Researcher: The target is a bacterial protein containing an HhH-GPD domain, a fold known from DNA repair enzymes. Its site is mostly helical, with some loop residues, and the binder is a 79-residue minibinder.

Target: MWIPPKSPYDLLQERYWPNDWKILIVCLMLNQTSRKQVEPMIERFFDKWPTASDAAFADEEEMREVVKSLGMYNRRVKTIKNMSNQYLSGFENAKELYGCGKYADDAYRIFMKGDWQDVEPNDQALNKYHDWLKEENNVSV

Starting binder: MEKTLEELIQAAIKSLRSGEDFEAAYRELMRELFRLVSANPSLKPAFIKLSREMEEALESEDPAGEIERLVAEFVEKNQ

The two are predicted to dock like this:
Amino acid sequence: MWIPPKSPYDLLQERYWPNDWKILIVCLMLNQTSRKQVEPMIERFFDKWPTASDAAFADEEEMREVVKSLGMYNRRVKTIKNMSNQYLSGFENAKELYGCGKYADDAYRIFMKGDWQDVEPNDQALNKYHDWLKEENNVSV
Amino acid sequence: MEKTLEELIQAAIKSLRSGEDFEAAYRELMRELFRLVSANPSLKPAFIKLSREMEEALESEDPAGEIERLVAEFVEKNQ
Repeated sequence: MWIPPKSPYDLLQERYWPNDWKILIVCLMLNQTSRKQVEPMIERFFDKWPTASDAAFADEEEMREVVKSLGMYNRRVKTIKNMSNQYLSGFENAKELYGCGKYADDAYRIFMKGDWQDVEPNDQALNKYHDWLKEENNVSV
Repeated sequence: MEKTLEELIQAAIKSLRSGEDFEAAYRELMRELFRLVSANPSLKPAFIKLSREMEEALESEDPAGEIERLVAEFVEKNQ
């Protein structure tokens, strides 16, 4: 079983391992936002919708109010509900899921699959984690 | 059709008990339960409750046994 190491950067994704759906939600929330915007509201989100089933069947108005602080909240609600429906239906790669592109796929590979060595993140925070991970696994200096 | 879904749910539970590939068995179970609920929307509240209970069971001392019990109760209660 792959266990992603805890880094000095304490990425939000690190906090939710091994819950892959929560890691994917974090990636969706961080789209066009910052950690400072997401961190204050993410626990409130999971308090209301702790599972993919909760999110898939959630009341849209209620969810809209929780994600409103991140902007683009109508699109975010649609994305979260569609991704959660597809998650429950089954998938092989995170890129198959609605709203999940390279960023979410990179995070899923790094934190869940453990095939991080072939991942080349564009995201700054993921790159810091990835570079740190490379250094941690390069014991021959 | 309903009997086929019940058979698939029971097969997924049996796979969980074996412990050979727990993660794959759990995903298959969730997929089959979701198919059942999608075909029977009145089951949504019970399915949401079951999903929360199964997530908690994953951290228990006997995840496969707890999930088996929870799913059996769900199926019995909603027949």

Modeller: The binder's second helix faces target Asp20, Leu88, Ser89 and Phe91, and its third faces target Pro50 through Phe57. All structures and binding changes here are computed predictions, not measurements. Each trial alters the template, meaning the best binder so far.

Researcher: Threonine in place of Arg31, tryptophan in place of Phe47 and leucine in place of Ser51: keep or toss?

Modeller: Toss; predicted binding worsens sharply. In the template, these positions touch target Ser89, touch target Phe57 and hydrogen-bond to target Ser53, respectively. Leucine cannot make that bond, and tryptophan may crowd the interface, but the variant has no reliable placement to inspect.

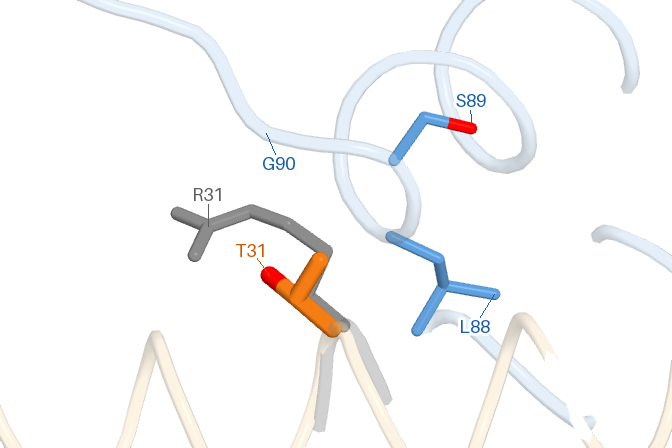
Threonine in place of Arg31, overlaid on the earlier pose near target Leu88, Ser89 and Gly90, with the old side chain gray, the new orange and target residues blue. In every panel, a dashed line is a polar contact in that particular model; only those that persist from model to model count as bonds in the text.

Researcher: Is affinity likely to rise or fall with arginine in place of Glu23, lysine in place of Arg31, glutamine in place of Glu32 and lysine in place of Glu56?

Modeller: Likely to rise, so this becomes the template. Arg23 gains contact with target Met112, Lys31 still touches target Ser89, and positions 32 and 56 make no lasting contact. Binder Arg27 adds a hydrogen bond to target Phe91's backbone, while binder Phe34 trades target Asn85 for Ser89 and binder Val37 leaves target Phe57. No single substitution can take the credit.

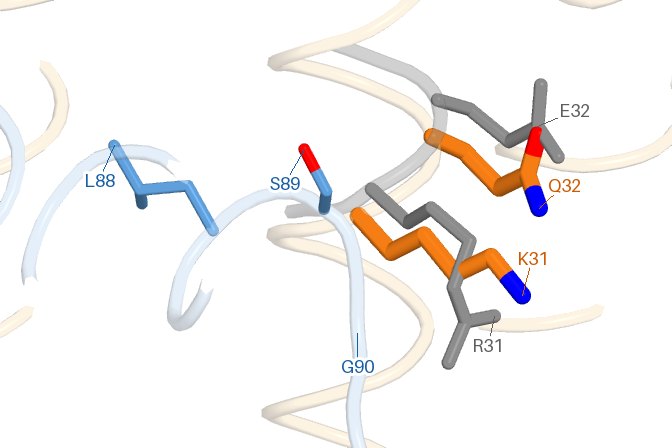
Lysine in place of Arg31 and glutamine in place of Glu32, with target Leu88, Ser89 and Gly90.

Researcher: Do tryptophan in place of Met30, threonine in place of Lys31, glutamine in place of Ser51 and tyrosine in place of Glu55 make a better binder?

Modeller: No, a far worse one by prediction, with no dependable pose. Ser51 and Glu55 hydrogen-bond to target Ser53 and Asn19 in the template, and larger side chains may disrupt that polar fit.

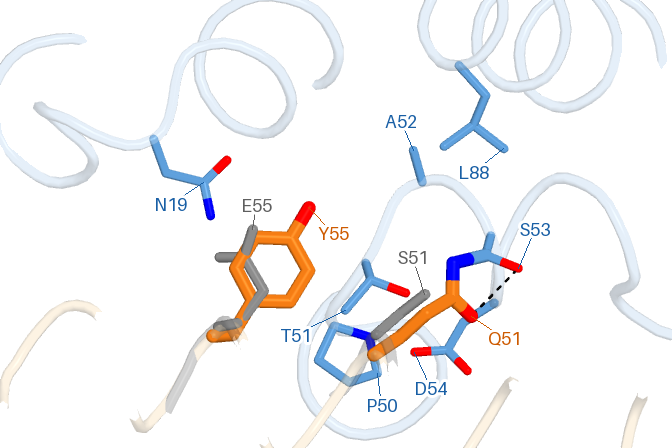
Tyrosine in place of Glu55 and glutamine in place of Ser51, with target Asn19, Thr51 and Ser53.

Researcher: With glutamate in place of both Phe34 and Phe47, arginine in place of Ser51 and glutamine in place of Arg52, does it attach better?

Modeller: No, it is predicted to attach far less well, and its position is uncertain. Both binder rings normally rest against target Phe57, where burying charges is probably costly. Glutamine also cannot reproduce Arg52's salt bridge to target Asp54.

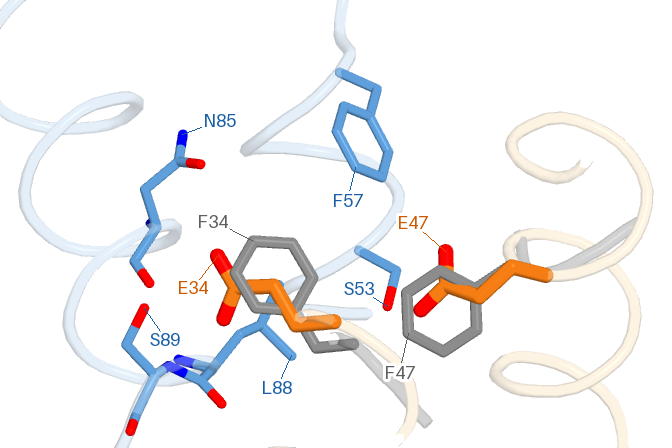
Glutamate in place of Phe34 and Phe47, overlaid on the earlier pose near target Phe57 and Leu88.

Researcher: Suppose we have phenylalanine in place of Arg27, alanine in place of Lys31, leucine in place of Phe47 and threonine in place of Ile48. An upgrade?

Modeller: No, a steep predicted downgrade, without a trustworthy pose. Phenylalanine cannot supply Arg27's hydrogen bonds to target Phe91 and Tyr108, and the smaller residues at 47 and 48 probably cover target Phe57 less well.

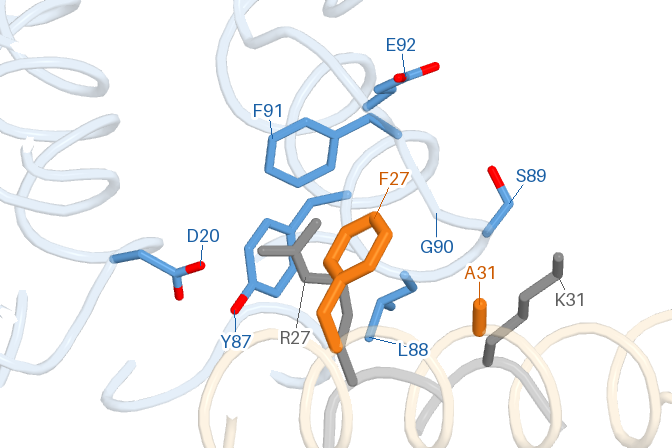
Phenylalanine in place of Arg27 and alanine in place of Lys31, with target Tyr87, Ser89 and Phe91.

Researcher: Leucine in place of both Arg23 and Met30, and threonine in place of Leu58: keep or toss?

Modeller: Keep; predicted binding improves, giving a new template. Position 23 switches from target Met112 to Asp20. Leu30 settles against target Leu88, which methionine only grazes, and that hydrophobic fit plausibly helps, though it is not tested alone. Position 58 stays off the interface. Binder Arg27 gains target Tyr87, while binder Ile48 loses target Asp54.

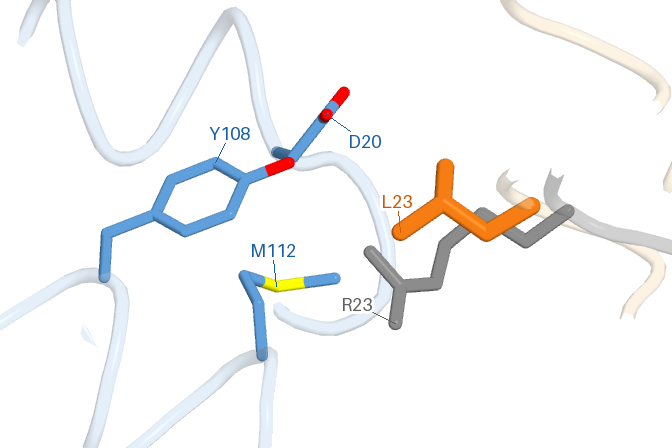
Leucine in place of Arg23, with target Asp20, Tyr108 and Met112.

Researcher: Is affinity likely to be gained or lost with aspartate in place of Arg27, tyrosine in place of Lys31 and leucine in place of Ser51?

Modeller: Likely lost, by a wide margin, and no clear pose emerges. Aspartate lacks arginine's reach and hydrogen-bond donors and may repel target Asp20. Leucine again removes the hydroxyl that meets target Ser53.

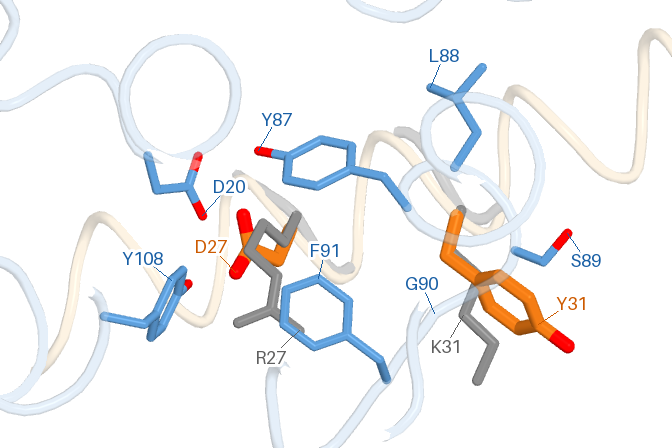
Aspartate in place of Arg27 and tyrosine in place of Lys31, overlaid on the earlier pose near target Asp20, Ser89 and Phe91.

Researcher: Do glutamine in place of Glu6, aspartate in place of Asn40 and isoleucine in place of Met54 improve the binder?

Modeller: No, it is predicted to be about the same, so the template stays. None of these positions holds a contact with the target before or after.

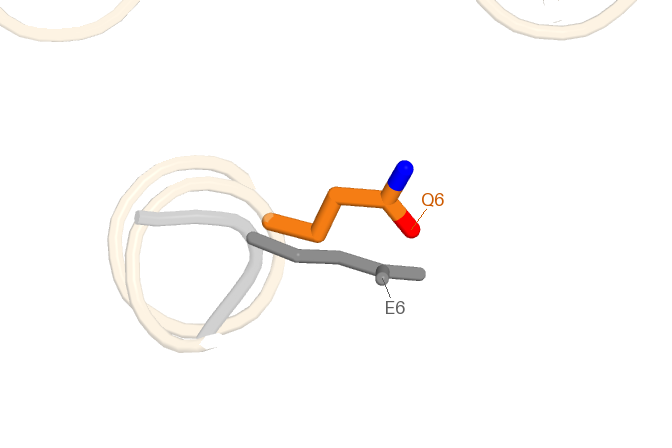
Glutamine in place of Glu6, with no target residue close enough to draw.

Researcher: Does it attach better with proline in place of Lys44, tyrosine in place of Phe47, leucine in place of Ile48 and methionine in place of Arg52?

Modeller: No, much less well in the prediction, which cannot place it securely. The first three positions all border target Phe57 in the template, and proline may distort their helix. Methionine forfeits the charge pairing with target Asp54.

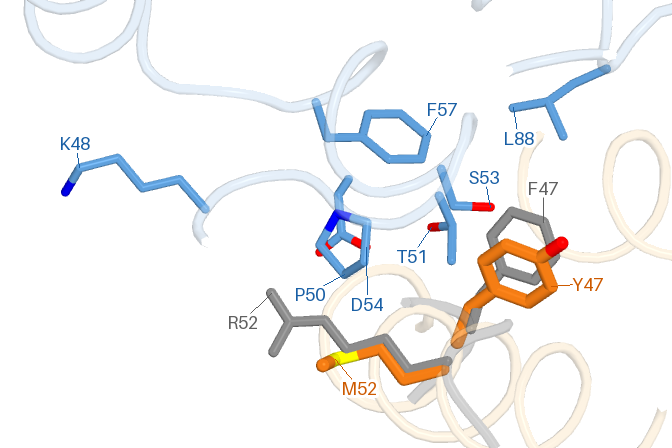
Tyrosine in place of Phe47 and methionine in place of Arg52, overlaid on the earlier pose near target Pro50, Asp54 and Phe57.

Researcher: Would tyrosine in place of Phe47, lysine in place of Ile48 and glycine in place of Ser51 be an upgrade?

Modeller: No, a predicted downgrade. Tyr47 retains contact with target Ser53 and Phe57, but Lys48 keeps only Phe57, and Gly51 loses the hydrogen bond to Ser53. Binder Leu30 also leaves target Leu88. The loosened grip on Ser53 may explain the loss.

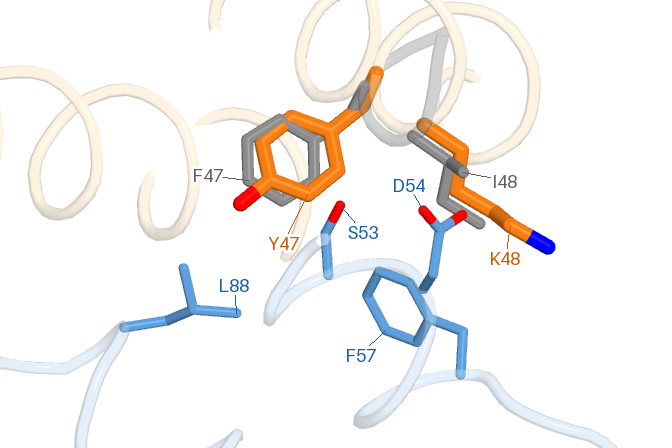
Tyrosine in place of Phe47 and lysine in place of Ile48, with target Ser53 and Phe57.

Researcher: Threonine in place of both Lys31 and Ser51, and valine in place of Phe34: keep or toss?

Modeller: Toss; modelled binding worsens greatly. Thr31 adds a hydrogen bond to target Leu88's backbone, and Thr51 bonds to target Thr51 as well as Ser53. However, Val34 no longer reaches target Phe57, and binder Leu30 loses Leu88. Extra hydrogen bonds apparently do not repay the lost hydrophobic packing.

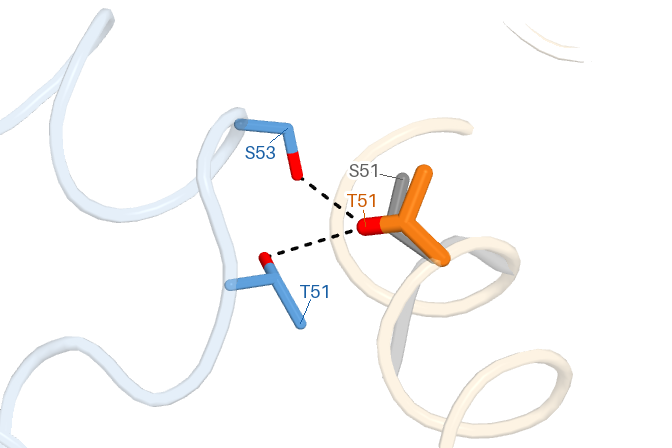
Threonine in place of Ser51, with target Thr51 and Ser53.

Researcher: Should affinity rise or fall with tryptophan in place of Leu30, proline in place of Phe47 and threonine in place of Ser51?

Modeller: It is expected to fall steeply, with no convincing pose. Proline removes a ring from target Phe57 and may kink the binder's third helix. Tryptophan may be too bulky beside target Leu88.

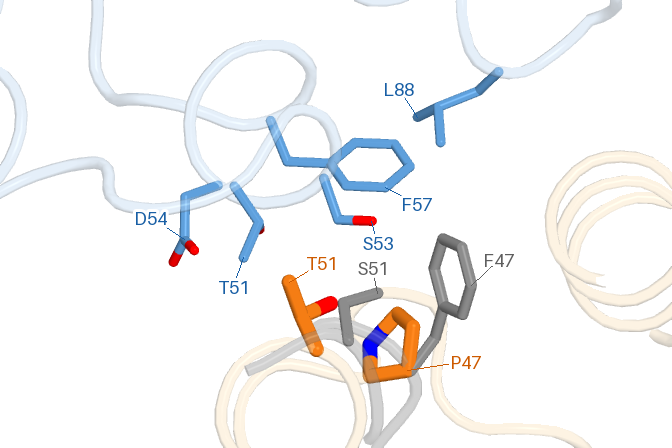
Threonine in place of Ser51 and proline in place of Phe47, overlaid on the earlier pose near target Thr51, Ser53 and Phe57.

Researcher: Is the binder better with asparagine in place of Leu23, Phe34 and Glu55, and isoleucine in place of Lys31?

Modeller: No, it is predicted to be worse. Asn34 bonds to target Leu88's backbone but abandons target Phe57, Asn55 loses the bond to target Asn19, and Asn23 only brushes the surface. Ile31 adds target Gly90. Binder Arg27 swaps its bond to target Tyr108 for a salt bridge with target Asp20, and binder Leu30 again leaves Leu88. The new contacts seem insufficient compensation.

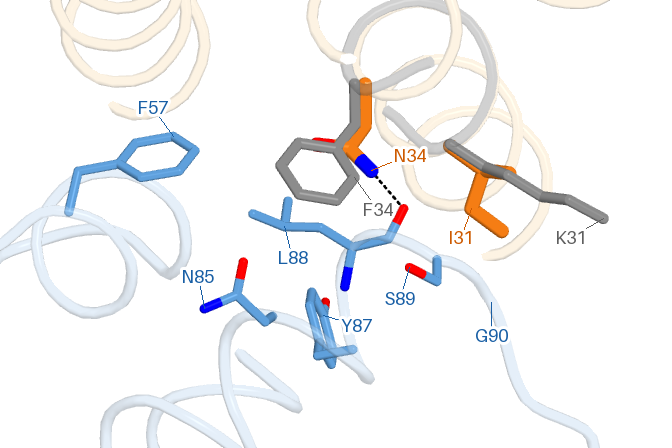
Asparagine in place of Phe34 and isoleucine in place of Lys31, with target Phe57, Leu88 and Gly90.

Researcher: With serine in place of Thr4, valine in place of Ile13 and arginine in place of Lys31, does it attach better?

Modeller: No, about as before by prediction, and the template stands. Positions 4 and 13 are off the interface, and either long, basic side chain at 31 lies against target Ser89.

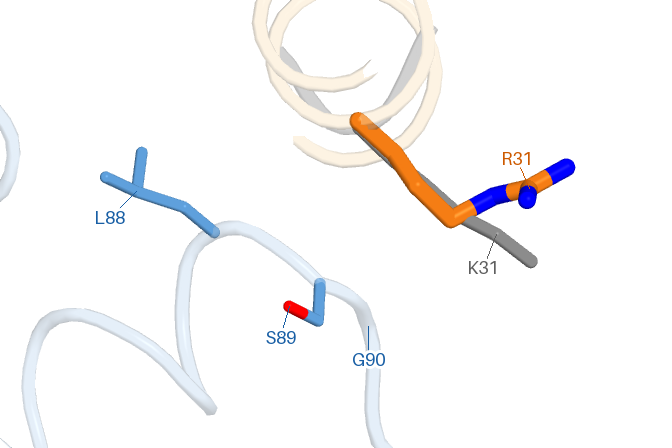
Arginine in place of Lys31, with target Leu88, Ser89 and Gly90.

Researcher: Suppose we have tryptophan in place of Arg27, tyrosine in place of Phe47 and aspartate in place of Glu55. An upgrade?

Modeller: No, a large predicted downgrade, with the pose unresolved. Tryptophan probably cannot match arginine's bonds to target Phe91 and Tyr108, and the shorter aspartate may fall short of target Asn19.

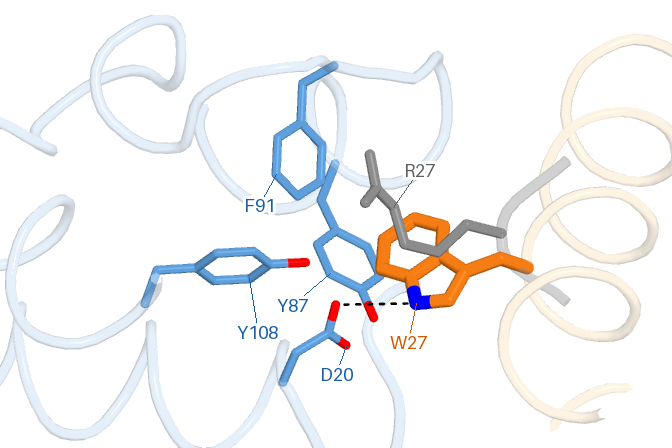
Tryptophan in place of Arg27, with target Asp20, Tyr87, Phe91 and Tyr108.

Researcher: Glycine in place of Arg27, tryptophan in place of Lys44, lysine in place of Arg52 and leucine in place of Glu55: keep or toss?

Modeller: Toss; computed binding is far worse and the placement unreliable. Glycine and leucine remove hydrogen-bonding side chains from both interface helices. Lysine keeps the charge facing target Asp54, so its role is unclear, as is that of tryptophan beside target Phe57.

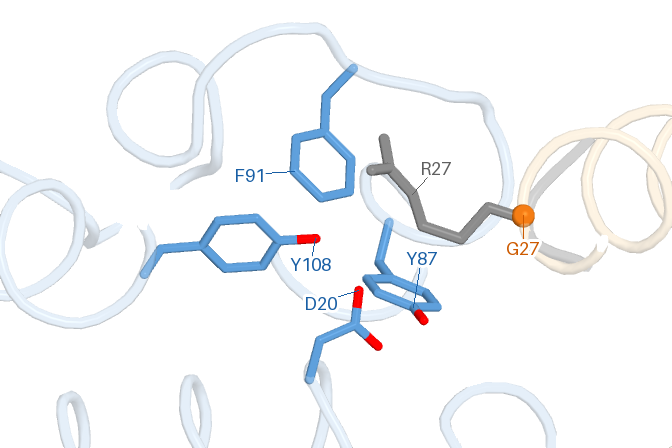
Glycine in place of Arg27, overlaid on the earlier pose near target Tyr87, Phe91 and Tyr108.

Researcher: Is a gain or loss of affinity likely with methionine in place of both Arg27 and Phe34, and glycine in place of Lys44?

Modeller: A large loss is likely, again with no settled pose. Met27 offers length without arginine's hydrogen-bond donors, and the other substitutions probably thin the packing around target Phe57.

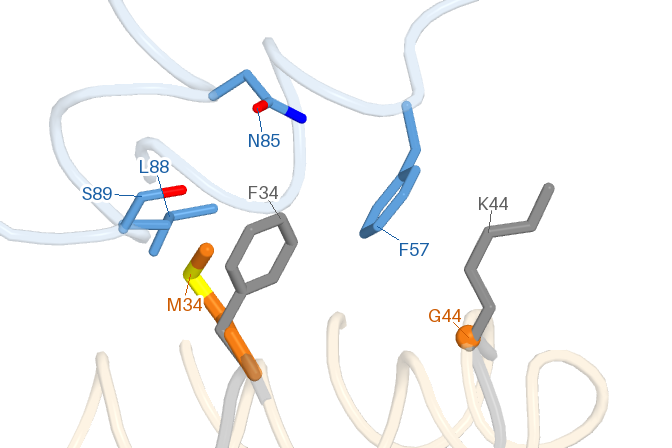
Methionine in place of Phe34 and glycine in place of Lys44, overlaid on the earlier pose near target Phe57 and Leu88.

Researcher: Which design comes out best?

Modeller: The template from the sixth trial, predicted to bind far better than the start and with a confidently modelled interface. It carries Leu23, Leu30, Lys31, Gln32, Lys56 and Thr58.

Final binder: MEKTLEELIQAAIKSLRSGEDFLAAYRELLKQLFRLVSANPSLKPAFIKLSREMEKATESEDPAGEIERLVAEFVEKNQ

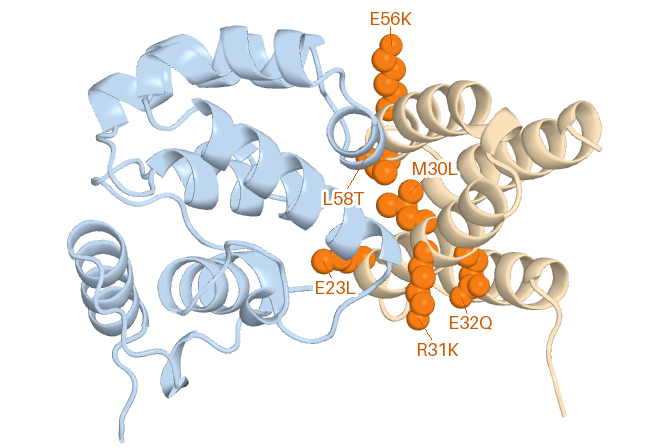
The final complex, with the target pale blue, the binder pale orange and side chains that differ from the start as orange spheres.

Researcher: What does this target want from a binder?

Modeller: The predictions favor hydrophobic cover over target Phe57 and Leu88, from binder Phe34, Phe47, Ile48 and Leu30, with Lys44 alongside. Around it they favor well-placed polar groups: binder Arg27 for target Phe91's backbone and Tyr108, small Ser51 for target Ser53, Arg52 for target Asp54, and Glu55 for target Asn19. Binder position 31 takes lysine or arginine, and the best design has leucine at 23.

They disfavor replacing Arg27, putting small or polar residues at 34, charge at 47, bulk at 30 or 51, or proline in the third helix. Because substitutions come in groups, these preferences are inferences about each position. The clearest warning is against trading hydrophobic packing for extra hydrogen bonds.